# Side-chain changes in a minibinder against a barstar family protein

The target is a bacterial protein of the barstar family, possibly one domain of a longer chain.

Target sequence: MFALRVKIDLDQIKDWEAFHEVFFEVMGFPGFYGRNMNAWIDCMSYIDDPEAKMSKVVVKPGDILELELEGAEKFCEQSSEILKELVLCSGFVNERFISAGSETRISLIPT

The site combines a helical surface, running from target Ala72 to Ile98, with a strand from Ser107 to Thr111. A 68-residue minibinder meets it through its first and third helices.

Starting binder: QSSSSSSSSRRIKRIYIKLILQIIRKFGLNPNVSEENLKSMSEEELREALREAQREAARKKEERKRRQ

This is the structural model for those sequences.
Amino acid sequence: MFALRVKIDLDQIKDWEAFHEVFFEVMGFPGFYGRNMNAWIDCMSYIDDPEAKMSKVVVKPGDILELELEGAEKFCEQSSEILKELVLCSGFVNERFISAGSETRISLIPT
Amino acid sequence: QSSSSSSSSRRIKRIYIKLILQIIRKFGLNPNVSEENLKSMSEEELREALREAQREAARKKEERKRRQ
């Protein structure tokens, strides 16, 4: 089991539009990305399947994607609802992996 | 003892604790988990506690939708 760490600069995320733009750029979501959390869940659910082409950041099945959340302390105070939704929706993605029998997981690493 | 810096470790643990407590409160998870309990944990234990809180929140949210 290996981990791939991807840095998310939370200081760039001041609202939902910025959230989706940061993830679109960092993960390399496709141009048709719907910029809503259902689209985010769908794209993230395929990080272990490069043939799906839903993300340029990919891991092997069973690997961990570590989202390094830079600036998390300030973000907890200033944008707590976005952070809570990120936690919830990455949980939905992990439940999809579990239901599919996959050991791939998203892990949130606040820094 | 010549540990040069544990301030980063203490700051990181504080962030984990704050996030875990916010998630527990937001989604009505285990009400008996306290900041004192979390403060006794290592960073690795806090990371696992965050993953567990995340899983519980996702499952609870799906369960409530199905019952309504």
């Amino acid at each position: 089991m290996f981990a791939l760490r991807v840095k998310i600069d939370l200081d760039q995320i001041k609202d939902w539009e910025a959230f989706h733009e940061v993830f679109f750029e960092v993960m390399g979501f496709p141009g048709f990305y719907g910029r809503n959390m259902n689209a985010w869940i769908d794209c993230m659910s395929y990080i272990d399947d490069p043939e799906a082409k839903m993300s340029k950041v990919v891991v092997k099945p069973g690997d961990i994607l570590e989202l390094e959340l830079e600036g998390a302390e300030k973000f907890c105070e200033q944008s707590s609802e976005i952070l809570k939704e990120l936690v919830l929706c990455s949980g939905f993605v992990n439940e999809r992996f579990i239901s599919a029998g996959s050991e791939t997981r998203i892990s949130l690493i606040p820094t | 003892q010549s540990s040069s810096s544990s301030s980063s470790s203490r700051r990181i643990k504080r962030i984990y604790i704050k996030l875990i407590l916010q998630i527990i409160r937001k989604f009505g998870l285990n009400p008996n988990v306290s900041e004192e309990n979390l403060k006794s944990m290592s960073e690795e234990e806090l990371r696992e506690a965050l993953r567990e809180a995340q899983r519980e929140a996702a499952r609870k949210k799906e369960e409530r939708k199905r019952r309504q």

None of these binders has been made or assayed, and all structures and binding effects are computed. Each variant is compared with the reference, the best design so far.

## Gln54 to Thr

Binder Gln54, in helix 3, lies against target Val87 and Gly91 and hydrogen-bonds to Ser90 and the Val87 backbone. With threonine, the modelled interface deteriorates sharply. Thr54 touches Val87 and Ser90 but makes neither hydrogen bond, probably because it is too short.

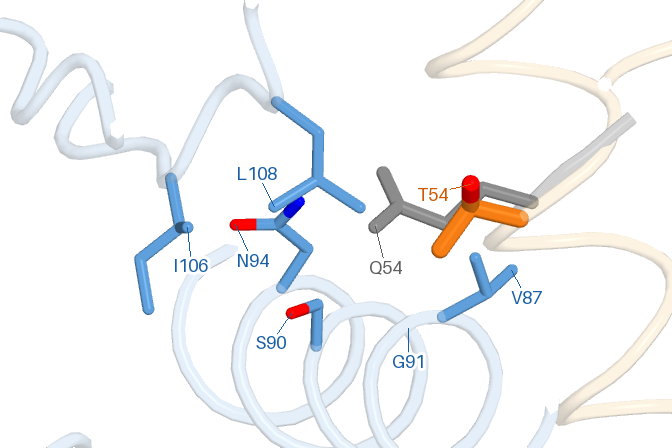
Gln54 to Thr near Val87, Ser90 and Gly91, with the old side chain gray, the new one orange and target residues blue. Dashes in these pictures mark polar contacts in a single prediction; the discussion ignores those that don't recur across predictions.

## Ile15 to Leu

In helix 1, binder Ile15 rests against target Ala72, Glu73 and Pro110. Leucine is predicted to be strongly deleterious. It keeps these neighbours and adds Cys76, but binder Ile23 and Lys26 lose their packing against target Lys84. Its different branching may shift the helix.

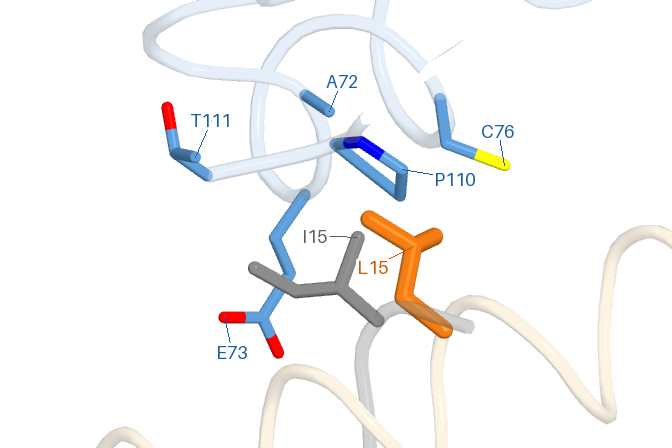
Ile15 to Leu near target Ala72, Glu73, Cys76 and Pro110.

## Arg47 to Val

Binder Arg47, in helix 3, leans on Ile109 of the target strand. The valine variant ranks far worse. The model cannot place it reliably, so no contacts are available to explain the result.

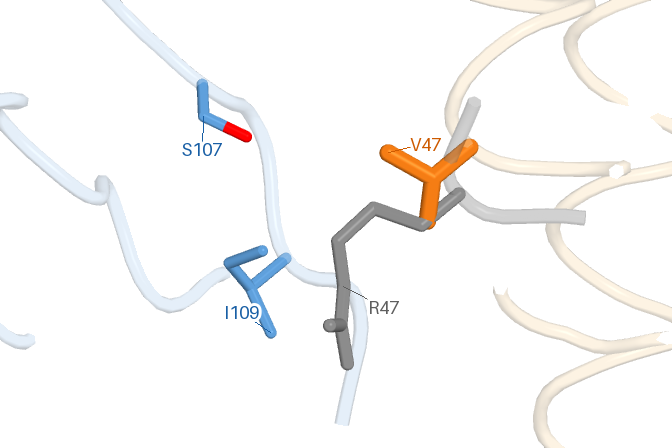
Arg47 to Val near target Ser107 and Ile109.

## Arg59 to Gln

Further along helix 3, binder Arg59 lies against target Glu95 and forms a salt bridge with it. Glutamine is expected to enhance affinity, and this variant becomes the reference. Gln59 only grazes Glu95, so the contacts do not explain the gain. Removing a charge from this very basic helix may help.

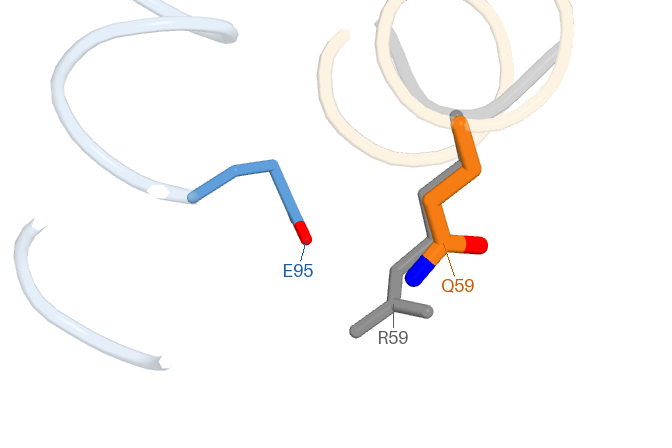
Arg59 to Gln near target Glu95.

## Lys18 to Phe

Binder Lys18, in helix 1, touches target Cys76 and pairs with Glu77. Phenylalanine makes binding much less likely, by the model. The ring keeps the Cys76 contact, but the salt bridge goes, as does that between binder Lys26 and target Glu81. Packing alone seems a poor substitute for charge here.

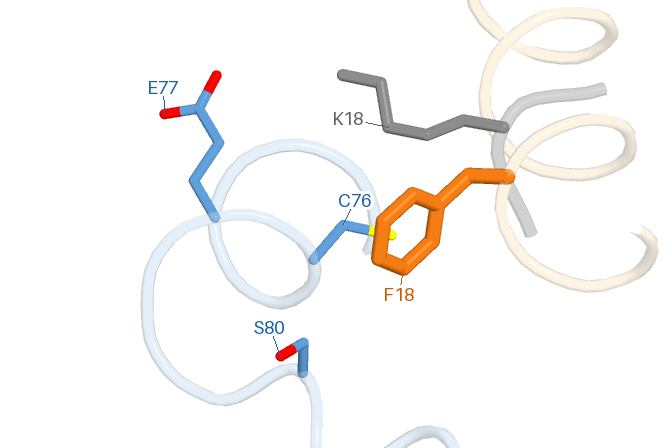
Lys18 to Phe near target Cys76, Glu77 and Ser80.

## Lys18 to Tyr

The same lysine, beside target Cys76 and Glu77, now becomes tyrosine. This variant ranks worse than the reference. Tyr18 also touches Cys76 without pairing with Glu77, and the two results suggest that a flexible, positive side chain suits this spot better than a ring.

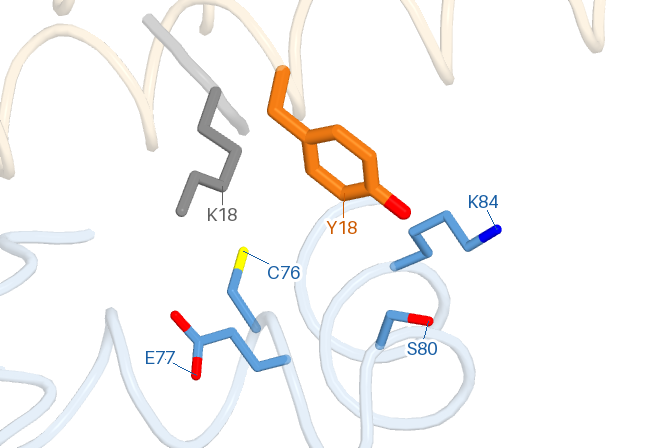
Lys18 to Tyr near target Cys76, Glu77, Ser80 and Lys84.

## Lys26 to Gln

Late in helix 1, binder Lys26 forms a salt bridge with target Glu81 and rests against Lys84. The change is expected to reduce affinity greatly. Gln26 still reaches Lys84 but has no charge to offer Glu81, which may loosen the helix: binder Leu19 and Ile23 also lose packing.

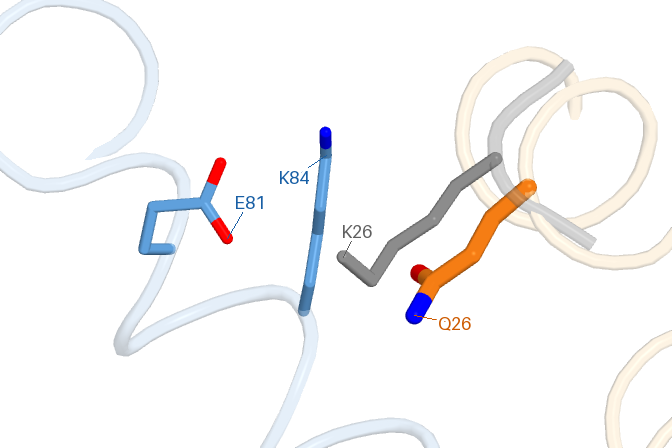
Lys26 to Gln near target Glu81 and Lys84.

## Arg14 to Gln

Binder Arg14, in helix 1, pairs with target Glu73. With glutamine in its place, the modelled interface deteriorates markedly. Shorter and neutral, Gln14 finds no lasting partner on the target, so the missing salt bridge is the likely cause.

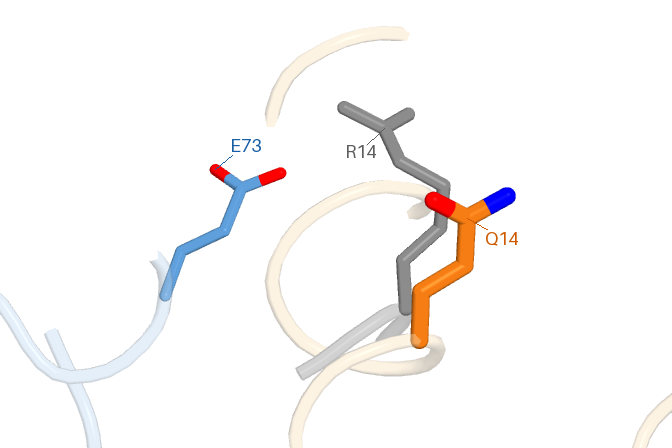
Arg14 to Gln near target Glu73.

## Leu50 to Arg

Binder Leu50, in helix 3, just brushes target Leu108. Arginine is predicted to be highly deleterious. The variant's placement is too uncertain to read contacts from. A long, charged side chain may crowd the strand or disturb the binder's own packing.

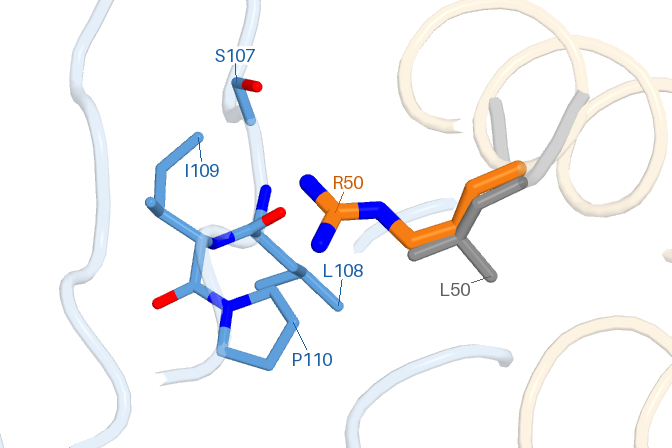
Leu50 to Arg, laid onto the earlier design's pose, near target Ser107, Leu108, Ile109 and Pro110.

## Glu62 to Arg

Near the end of helix 3, binder Glu62 lies against target Phe92. The charge reversal is predicted to be about neutral, and the reference stays. Arg62 also touches Phe92, probably because either side chain can offer its carbon stem to the ring. Elsewhere, binder Arg51 gains a hydrogen bond to target Ser107, Gln54 loses its bond to the target backbone, and binder Arg47 nears the like-charged target Arg5.

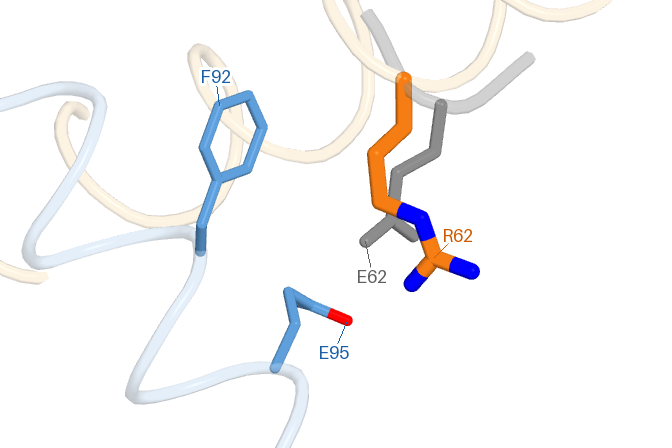
Glu62 to Arg near target Phe92 and Glu95.

## Arg51 to Glu

In the reference, binder Arg51 of helix 3 has no persistent target contact. With glutamate the modelled interface improves, and the change is carried forward. Glu51 touches target Ser107 only lightly, while binder Arg47 loses its packing against Ile109. These contacts explain little, but the change may ease repulsion between binder Arg47 and Arg55, a turn to either side, and the residue between them.

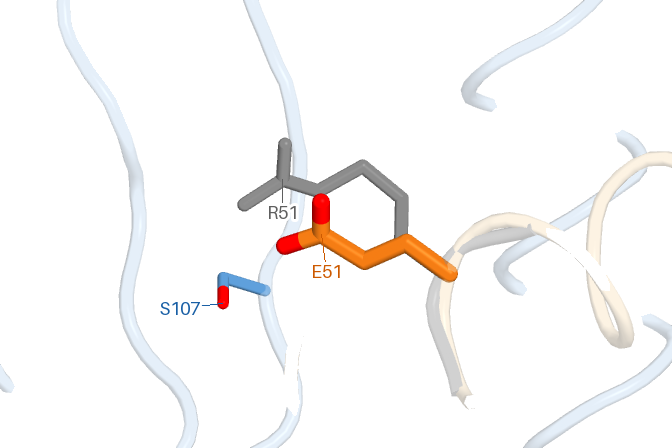
Arg51 to Glu near target Ser107.

## Arg55 to Val

Binder Arg55, in helix 3, initially paired with target Glu95 but now only skims it. The valine variant is less likely to bind, by the model. Val55 gains packing against target Ile98, so the contacts do not account for the loss. Valine's poor helix-forming tendency could contribute.

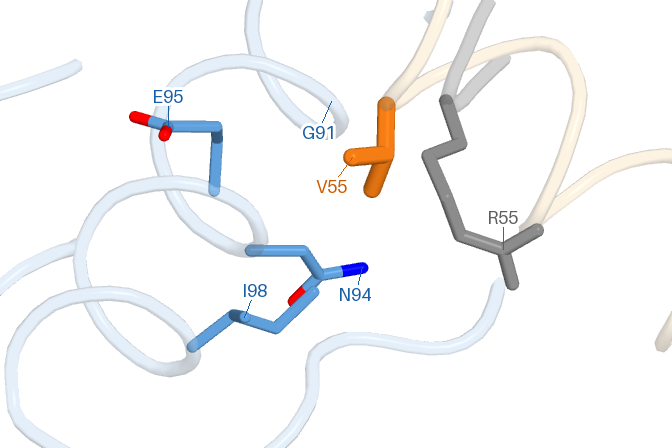
Arg55 to Val near target Gly91, Glu95 and Ile98.

## Arg47 to Val with Glu51 present

Binder Arg47 now makes only faint contact with target Ser107 and Ile109. Valine again ranks far worse. Val47 has no regular target contact, and binder Ala58 loses target Gly91. Such faint contacts hardly explain the drop, though both attempts suggest that a short, branched residue fits badly here.

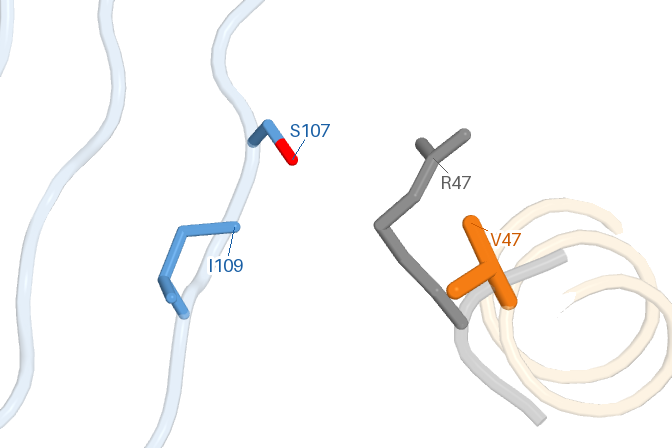
Arg47 to Val in the Glu51 background, near target Ser107 and Ile109.

## Arg11 to Tyr

Early in helix 1, binder Arg11 rests against target Glu73. Tyrosine is expected to reduce affinity substantially. It keeps that contact and adds target Thr111, but the extra packing apparently cannot replace a positive charge beside the glutamate.

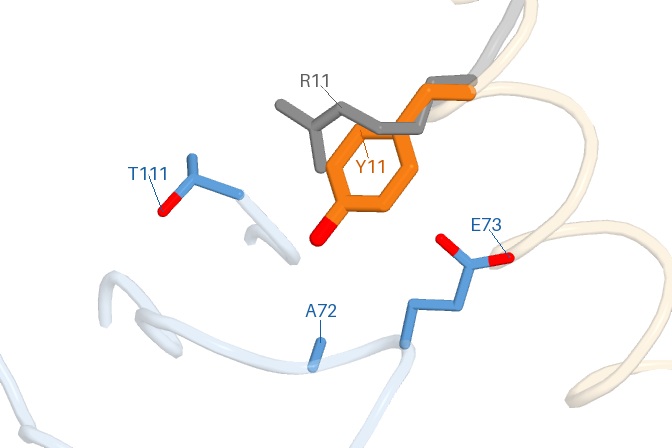
Arg11 to Tyr near target Ala72, Glu73 and Thr111.

## Glu51 to Gln

Binder Glu51 sits at the fringe of target Ser107. The glutamine variant ranks about level with the reference, which keeps glutamate. Gln51 makes the same light contact, suggesting that the earlier gain came from removing arginine more than from adding a negative charge.

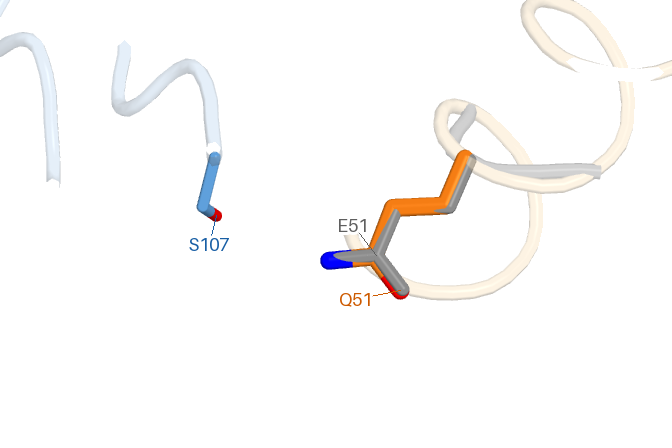
Glu51 to Gln near target Ser107.

## Gln22 to Phe

Binder Gln22, in helix 1, lies against target Lys84. Phenylalanine is predicted to be beneficial, and the variant becomes the reference. The ring touches both Lys84 and Leu88, probably covering nonpolar surface better than the amide did. Along the helix, Arg11 gains a salt bridge with target Glu73, Ile12 meets target Pro110, and Ile15 trades Pro110 for Cys76. Binder Lys18 loses its pairing with Glu77, and Ile23 leaves Lys84.

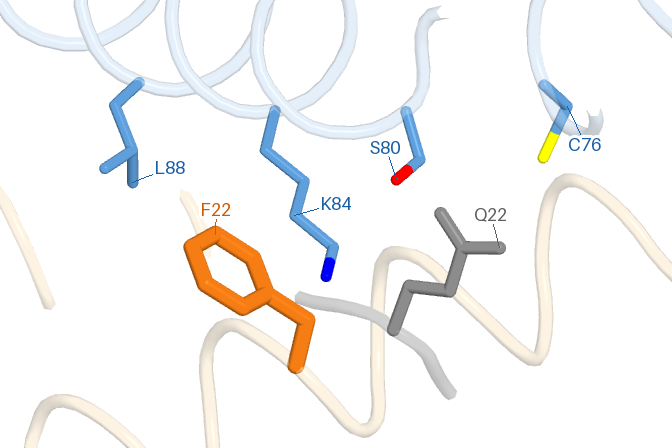
Gln22 to Phe near target Cys76, Ser80, Lys84 and Leu88.

## The resulting design

The best design carries Arg59 to Gln, Arg51 to Glu and Gln22 to Phe. It ranks far better than the start, and its interface is predicted with confidence.

Final binder: QSSSSSSSSRRIKRIYIKLILFIIRKFGLNPNVSEENLKSMSEEELREALEEAQREAAQKKEERKRRQ

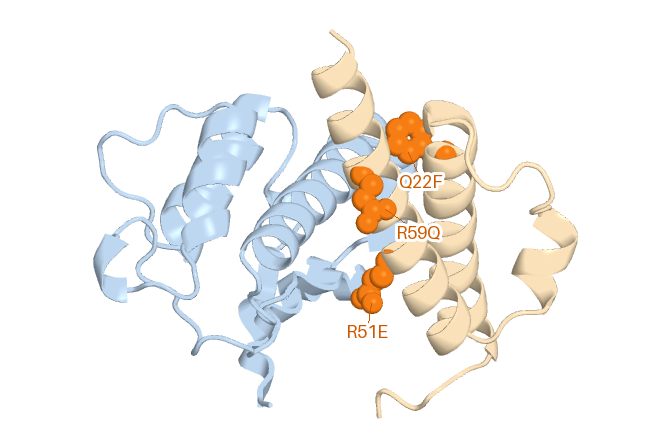
The final complex, with the target pale blue, the binder pale orange and the side chains that differ from the start as orange spheres.

## What this target wants

The predictions favor a helix 1 with nonpolar side chains against the target's helical surface. Binder Leu19 meets target Leu83, Lys84 and Val87, while Phe22, Ile23 and Phe27 gather around target Leu88. Of these, only position 22 was varied, and there a ring is preferred to glutamine. At binder position 15, isoleucine is favored over leucine.

Around this patch, the model favors positive charges. Binder Arg11 and Arg14 both pair with target Glu73. Lysine also outranks the replacements tried at 18 and 26, although their original salt bridges are absent from the final model, where they touch the target's Cys76 and Leu88 respectively.

In helix 3, the predictions favor Gln54, whose amide reaches target Ser90 and the Val87 backbone. Binder position 51 takes glutamate or glutamine, and Glu51 ends up hydrogen-bonded to target Ser107. Position 59 prefers glutamine to arginine, while 62 accepts either charge.

The changes to avoid, by the model, are aromatic rings at binder positions 11 and 18, glutamine at 14 and 26, short branched residues at 47, 54 and 55, and arginine at 50.